Designing a minibinder against the bacterial ferric uptake regulation protein

Target, ferric uptake regulation protein: MSNKEQEVLEKYISQHNLKITKQRRAVLEAFLNCEDHVSAEELYKIVSAKEPKIGLATVYRTLSLLTESGLAAELDFGDGQKRYEMNYAHEHHDHMICTECGKIIEFHNEVIEKLQEEVAQKNGFKMTSHKLDLFGICKECQQ

Starting binder: QSARARLRLQLAKAIALAESGPEYREEAIRIFREVLRGPRGVSREEFREAMEEASDLVEEVVEQ

This is the structural model for those sequences.
């Protein structure tokens, strides 16, 4: 790490009288290492293994901050449990949701993506993003 | 200097603000939004690495 970057940060902290705590950073680091979506309770279990004194309220406050800032997307799959994932423009995933057990399967299919783009172009629509959720019954629940 | 160093420092400032309490929440959000609206070309992997580096920088300053 650069000593100049450290000095700039130290000056920023001093000039703004910032009182930094460790707890919210631990939540952020754990969330950044999640590749899939996660509930607040799942994230709490991950963080509390490393920071035992952390409260669930801190996890919720951090996720709320990340969602409002655009770093996280809040997902509602209709099962009453909210989940969160990292929100990157270039790494969007689509979802299949089992309405019986709540299993969520992430997928990406280039043919579907091309068809979506073709529909937009045919209608003179400049598409900037999309969401695709498929609801159904997973193979385990189909027995 | 480099775009990576500026990204890292901006993220470190936002993390420090977010760690400091509710009165700094809006400013932290504003910085994170500015980072996300930056020039395209920052991959998910590059962003994650920059965030980890920024978090380490904050930790080093706090632990002094």
């Amino acid at each position: 790490m650069s000593n100049k970057e450290q000095e700039v940060l130290e000056k920023y902290i001093s000039q703004h009288n910032l009182k930094i705590t460790k707890q919210r950073r631990a939540v952020l680091e754990a969330f950044l290492n999640c590749e899939d979506h996660v509930s607040a309770e799942e994230l709490y279990k991950i963080v509390s293994a490393k920071e035992p004194k952390i409260g669930l309220a801190t996890v919720y406050r951090t996720l709320s901050l990340l969602t409002e800032s655009g770093l996280a997307a809040e997902l509602d799959f209709g099962d009453g449990q909210k989940r969160y994932e990292m929100n990157y423009a270039h790494e969007h995933h689509d979802h299949m949701i089992c309405t019986e057990c709540g299993k969520i399967i992430e997928f990406h299919n280039e043919v579907i993506e091309k068809l979506q783009e073709e529909v937009a172009q045919k209608n003179g629509f400049k598409m900037t993003s999309h969401k695709l959720d498929l609801f159904g019954i997973c193979k385990e629940c189909q027995q | 200097q480099s775009a990576r160093a500026r990204l890292r420092l901006q993220l470190a400032k936002a993390i420090a603000l977010a760690e400091s309490g509710p009165e700094y929440r809006e400013e932290a959000i504003r910085i994170f939004r500015e980072v996300l609206r930056g020039p395209r070309g920052v991959s998910r992997e590059e962003f994650r690495e920059a965030m980890e580096e920024a978090s380490d920088l904050v930790e080093e300053v706090v632990e002094q």

All structures and outcomes here are model predictions, and none has been checked by experiment.

The first trial made two substitutions in the binder, Leu17Ile in helix 1 and Arg44Lys in helix 3. Leu17 had rested against target Tyr12 and Leu18, while Arg44 lay against Tyr88 and Glu91. The pair was expected to hurt binding and was dropped. The model could not place the variant reliably, so even these conservative changes may have disturbed the fit, though neither could be blamed individually.

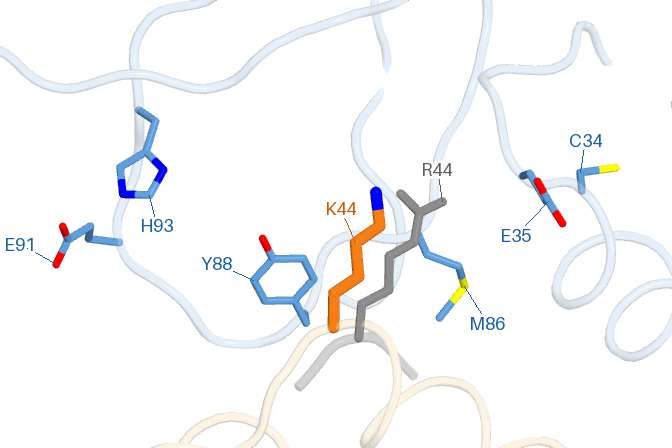
Arg44Lys near target Tyr88 and Glu91, with the old side chain gray, the new one orange and target residues blue. The close-ups each come from a single predicted structure, whose polar contacts are dashed; only those that persist from model to model count as bonds in the text.

The next trial combined Leu9Gln in helix 1 with Arg33His in helix 2. Leu9 had touched target Val8, and Arg33 had contacted Ser69 and hydrogen-bonded to the Glu68 backbone. Predicted affinity was lower, and no dependable pose emerged. Glutamine may have suited the nonpolar contact poorly, or histidine may have been too short for the hydrogen bond.

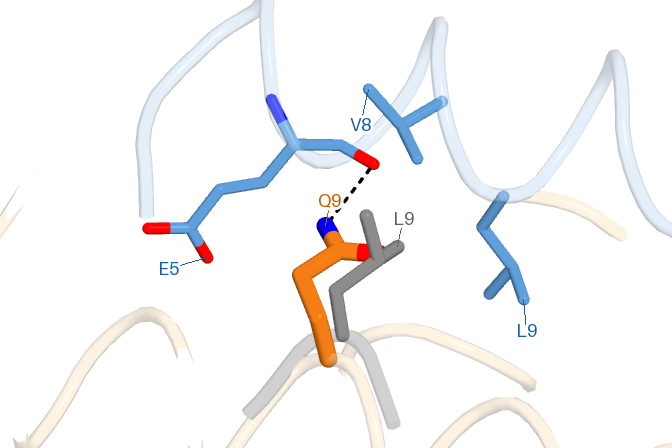
Leu9Gln with target Glu5, Val8 and Leu9.

Arg25Met replaced a helix 2 residue that formed a salt bridge with target Glu68, hydrogen-bonded to Ser64 and leaned on Leu65. The result was a predicted loss, again with an uncertain pose. Methionine keeps a long, flexible chain but has no charge or hydrogen-bond donor, suggesting that arginine's polar tip mattered.

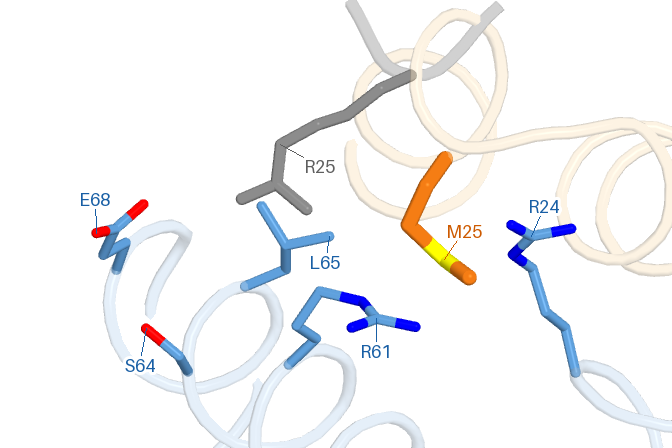
Arg25Met with target Ser64, Leu65 and Glu68.

Arg40Met altered a binder loop residue that only grazed target His90. Predicted binding was essentially unchanged, so the starting design remained the current lead. Met40 lay against His90 and hydrogen-bonded to it through its own backbone, but these added contacts apparently contributed little.

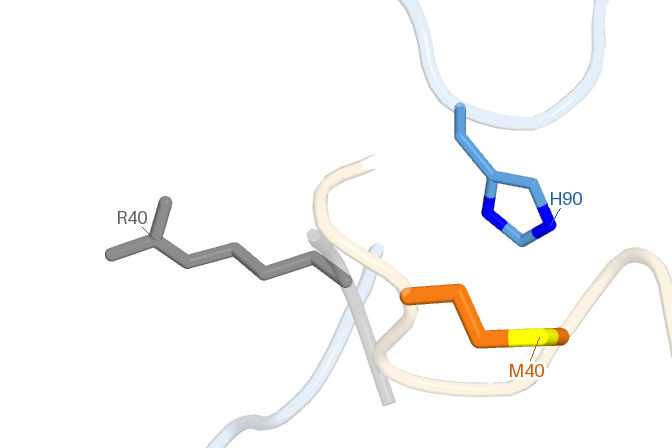
Arg40Met beside target His90.

In helix 3, Glu60Met changed a residue in faint contact with target Met1 and Gln6. The model saw little difference, and the substitution was not kept. Met60 settled against Met1, but a chain terminus is often mobile and may have offered little support.

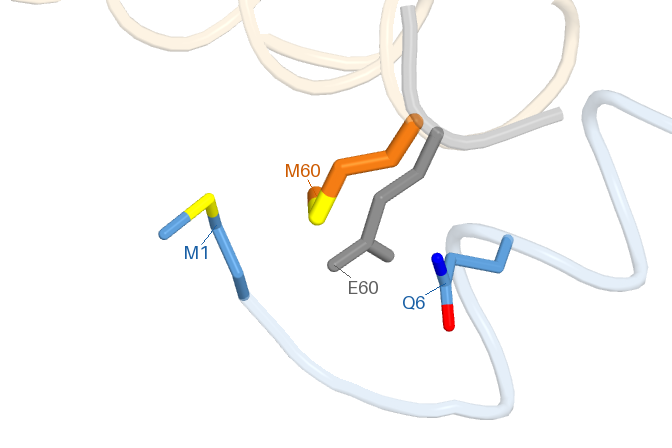
Glu60Met with target Met1 and Gln6.

Glu19Leu came next, in helix 1. Glu19 had lain against target Ile20 and Arg25, hydrogen-bonded to the Arg25 backbone and shared a backbone-to-backbone hydrogen bond with Thr21. This brought a large predicted gain, and the variant became the current lead. Leu19 kept the Thr21 bond and nestled among Ile20, Arg24, Arg25 and Leu28. Despite the two arginines, glutamate had made no salt bridge here. Leucine probably suited their hydrocarbon stems and the nonpolar neighbors, while avoiding the cost of partly burying a charge. The binder also shifted, bringing its Phe47 against target Leu32 and its Arg48 into a hydrogen bond with Asn33.

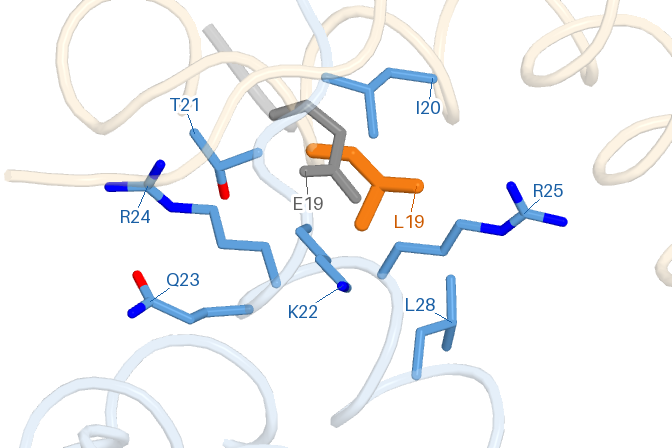
Glu19Leu with target Ile20, Thr21, Arg24, Arg25 and Leu28.

The following trial paired Ser43Met, in the loop before helix 3, with Met51His, within that helix. Ser43 had only brushed target Tyr88 and Ala89, whereas Met51 sat against Leu28, Glu29 and Leu32. By the model, this variant was far less likely to bind than the current lead, and its position was unresolved. A rigid, polar histidine against two leucines was a plausible cause, although Ser43Met could have contributed.

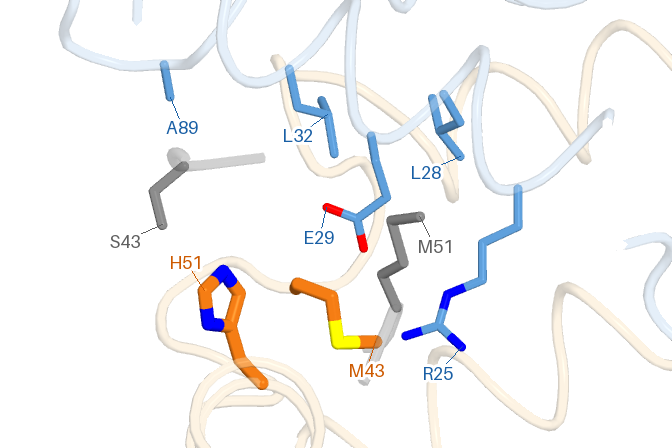
Met51His and Ser43Met, with the variant laid onto the earlier pose near target Leu28, Leu32 and Ala89.

Leu36Phe in helix 2 was tried with Val61Asp in helix 3. In the current lead, Leu36 touched target Gly70 and Leu71, while Val61 contacted Lys19 and Thr21 and made backbone hydrogen bonds with Ile20 and Lys22. Predicted affinity fell. Phe36 lay against Asn87 and Ala89 instead, Asp61 scarcely reached Lys19, and binder Glu63 lost a salt bridge to Arg24. Loosening of the binder's tail could explain the loss, but so could the bulkier ring at position 36.

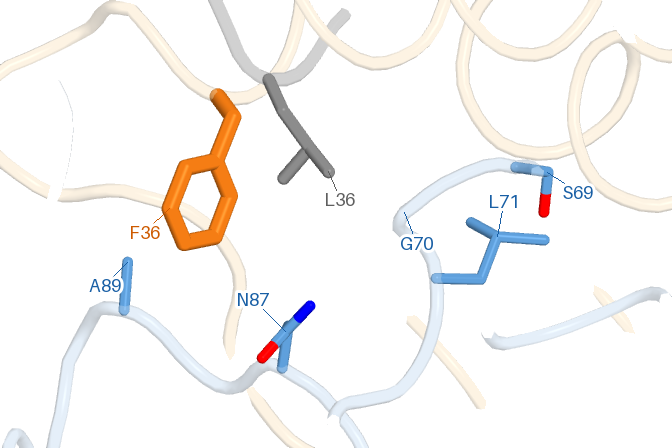
Leu36Phe with target Gly70, Leu71, Asn87 and Ala89.

Leu19Ile returned to the helix 1 residue seated among target Ile20, Arg24, Arg25 and Leu28. The prediction was about even, and leucine stayed. In a shifted pose, Ile19 touched Ile20 and Arg25 and made a backbone hydrogen bond to Arg24, while binder Ile15 took up contact with Leu28. Aliphatic character therefore seemed more important than exact shape.

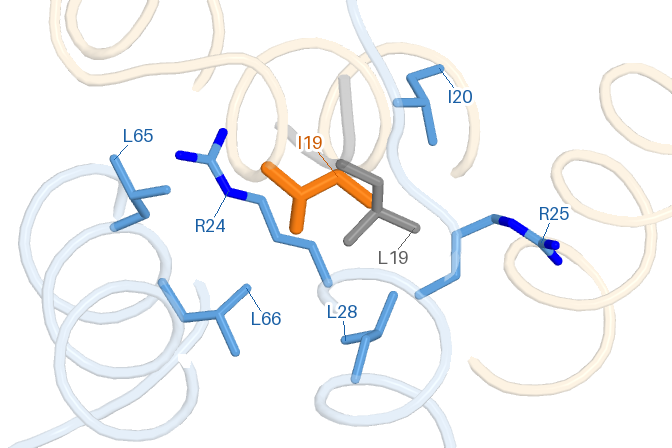
Leu19Ile with target Ile20, Arg24, Arg25 and Leu28.

Arg44Tyr changed a helix 3 residue that now formed a salt bridge with target Glu91, hydrogen-bonded to the Leu32 backbone and rested on Tyr88. It was expected to hurt considerably. The binder moved, and Tyr44 found no lasting partner. A stiff, neutral ring presumably could not replace arginine's flexible reach and positive charge.

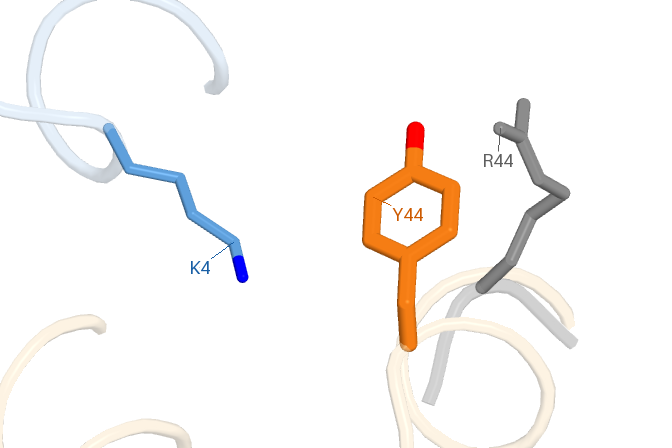
Arg44Tyr, with the old binder laid onto the new pose and target Lys4 drawn.

Arg8Gln, in helix 1, replaced a side chain that by then only skimmed target Met1 and Ser2. It was predicted to be neutral and was not adopted. Gln8 made slight contact with Glu5, so this position appeared peripheral. The pose shifted, and the binder's Phe47 and Arg48 lost their contacts with target Leu32 and Asn33, suggesting that those were dispensable.

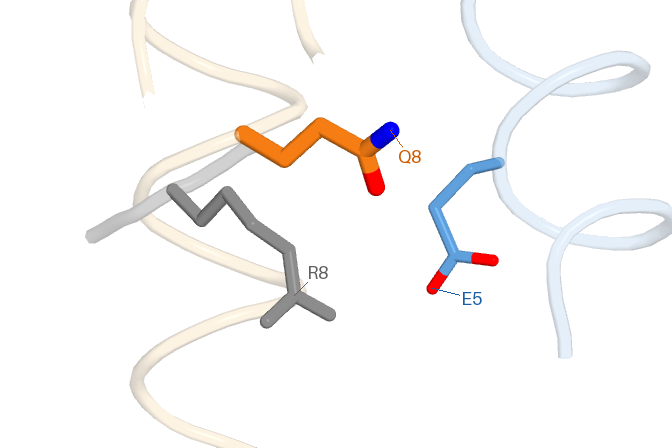
Arg8Gln near target Glu5, with the old binder laid onto the new pose.

Another trial joined Ala18Tyr in helix 1 with Arg44Thr. Ala18 had touched target Leu65, and Arg44 had engaged Glu91, Tyr88 and the Leu32 backbone. The predicted loss was large. In an altered pose, Tyr18 still touched Leu65 but gained no partners, and Thr44 held only a hydrogen bond to Glu91. Losing the salt bridge fitted the Arg44Tyr result, though the extra bulk at position 18 might also have hurt.

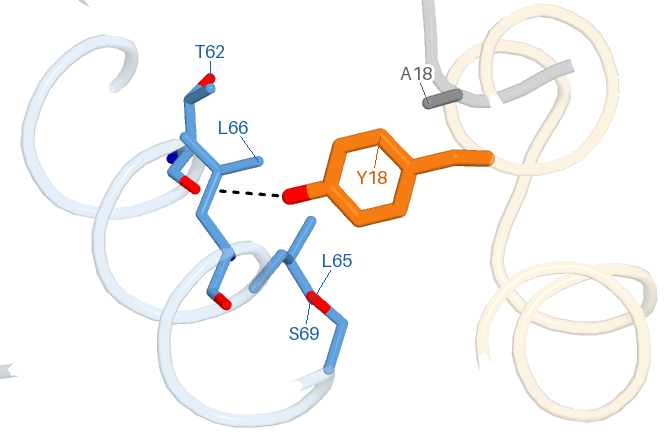
Ala18Tyr with target Thr62, Leu65, Leu66 and Ser69.

Leu19Glu was then combined with Leu36Phe. Leu19 had occupied the site between target Ile20 and Leu28, and Leu36 had met Gly70 and Leu71. Predicted affinity was much lower. The pose changed, Glu19 hydrogen-bonded to Thr21 and the backbones of Arg24 and Arg25, and Phe36 spread onto Asn87, Tyr88 and Ala89. More contacts thus did not make a better design. Reversing the earlier gain at position 19 probably explained much of the loss, although Leu36Phe was never tested alone.

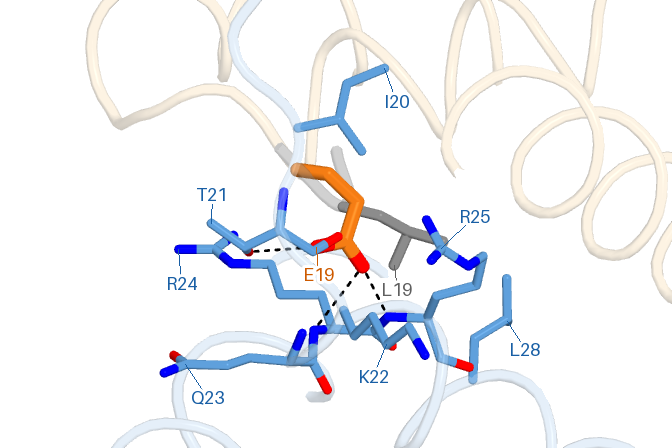
Leu19Glu with target Ile20, Thr21, Arg24, Arg25 and Leu28.

Ser20Lys in helix 1 was tried alongside Glu27Asp in helix 2. Ser20 had touched target Leu18 and hydrogen-bonded to the Lys19 backbone, while Glu27 only grazed Tyr12. The model rated this variant far less likely to bind. Lys20 stayed on Leu18 but bonded to the Asn17 backbone and Arg24, Asp27 had no stable contact, and binder residues 57 to 59 lost several interactions. Lysine may have been too long or too positive beside target Lys19 and Arg24, but aspartate could also have weakened helix 2.

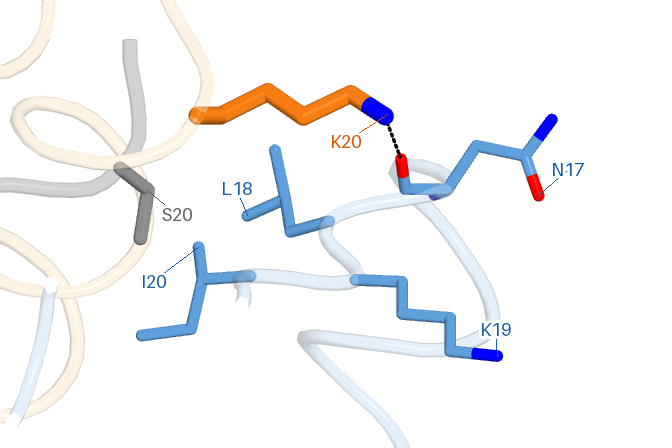
Ser20Lys near target Asn17, Leu18 and Lys19, with the old binder laid onto the new pose.

Phe47Leu and Glu53Asp both shortened helix 3 side chains. Phe47 had spanned target Leu28, Leu32, Leu71, Met86 and Tyr88, whereas Glu53 touched only Met1. Together they were expected to hurt. Leu47 reached just Leu71 and Tyr88, while Asp53 kept its contact. The likelier cause was that leucine underfilled a broad hydrophobic patch.

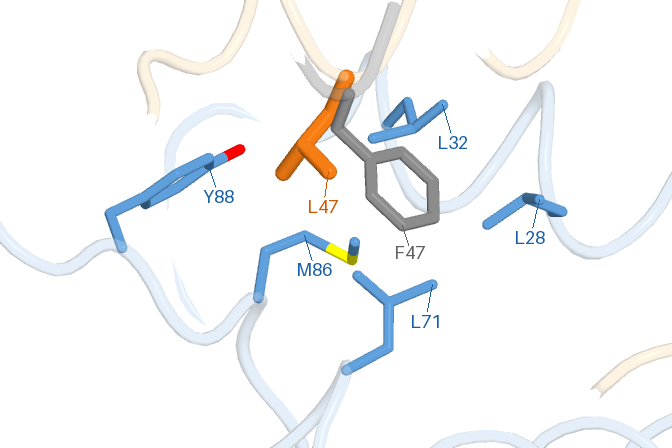
Phe47Leu with target Leu28, Leu32, Leu71, Met86 and Tyr88.

Pro39Phe, at the end of helix 2, was paired with Glu59Ser in helix 3. Pro39 had made marginal contact with target Thr128, and Glu59 had rested on Lys19 with a backbone hydrogen bond to Ile20. The pair gave a predicted gain and became the current lead. The binder repositioned, with Ser59 hydrogen-bonding to target Arg25, binder Ala16 meeting Ile13 and Ile20, and Phe39 only brushing His90. A small polar side chain may have fitted better beside Arg25, but replacing proline could also have changed the backbone, so neither substitution earned sole credit.

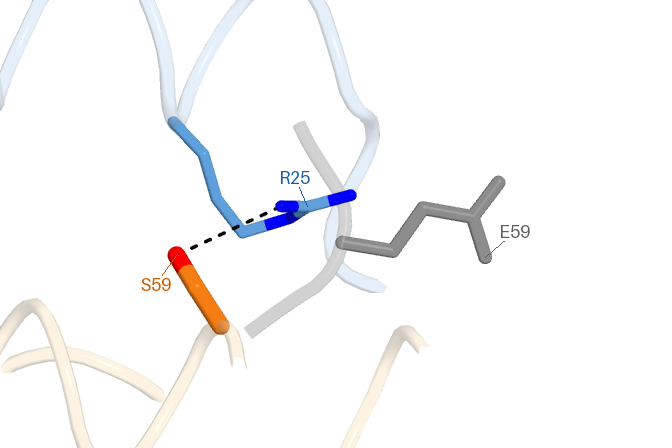
Glu59Ser beside target Arg25, with the old binder laid onto the new pose.

The best design overall carried Glu19Leu, Pro39Phe and Glu59Ser. It had a confidently modelled interface and was predicted to be far more likely to bind than the starting design.

Final binder: QSARARLRLQLAKAIALALSGPEYREEAIRIFREVLRGFRGVSREEFREAMEEASDLVSEVVEQ

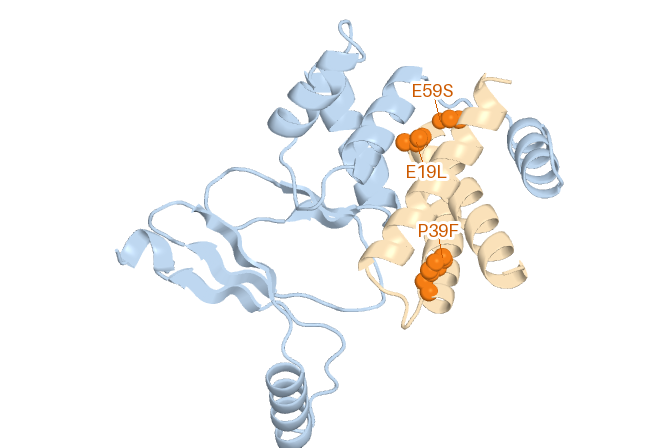
The final complex, with the target pale blue, the binder pale orange and side chains that differ from the start as orange spheres.

For this target, the predictions favored leucine or isoleucine at binder position 19, against target Ile20, Arg24 and Arg25. They favored arginine at position 25, paired with target Glu68, and at position 44, which lay on Tyr88 and reached Glu91 or, in the final pose, Glu106. Evidence from paired substitutions, which was less certain, supported large hydrophobic residues at 47 and 51 over the patch around target Leu32, Leu71, Met86 and Tyr88. It also supported serines at 20 and 59, the latter together with Phe39. Positions 8, 40 and 60 tolerated the changes tried without benefit. The predictions argued against glutamate at 19, uncharged replacements for Arg25 or Arg44 and, more tentatively, a smaller residue at 47, a polar one at 51 or phenylalanine at 36.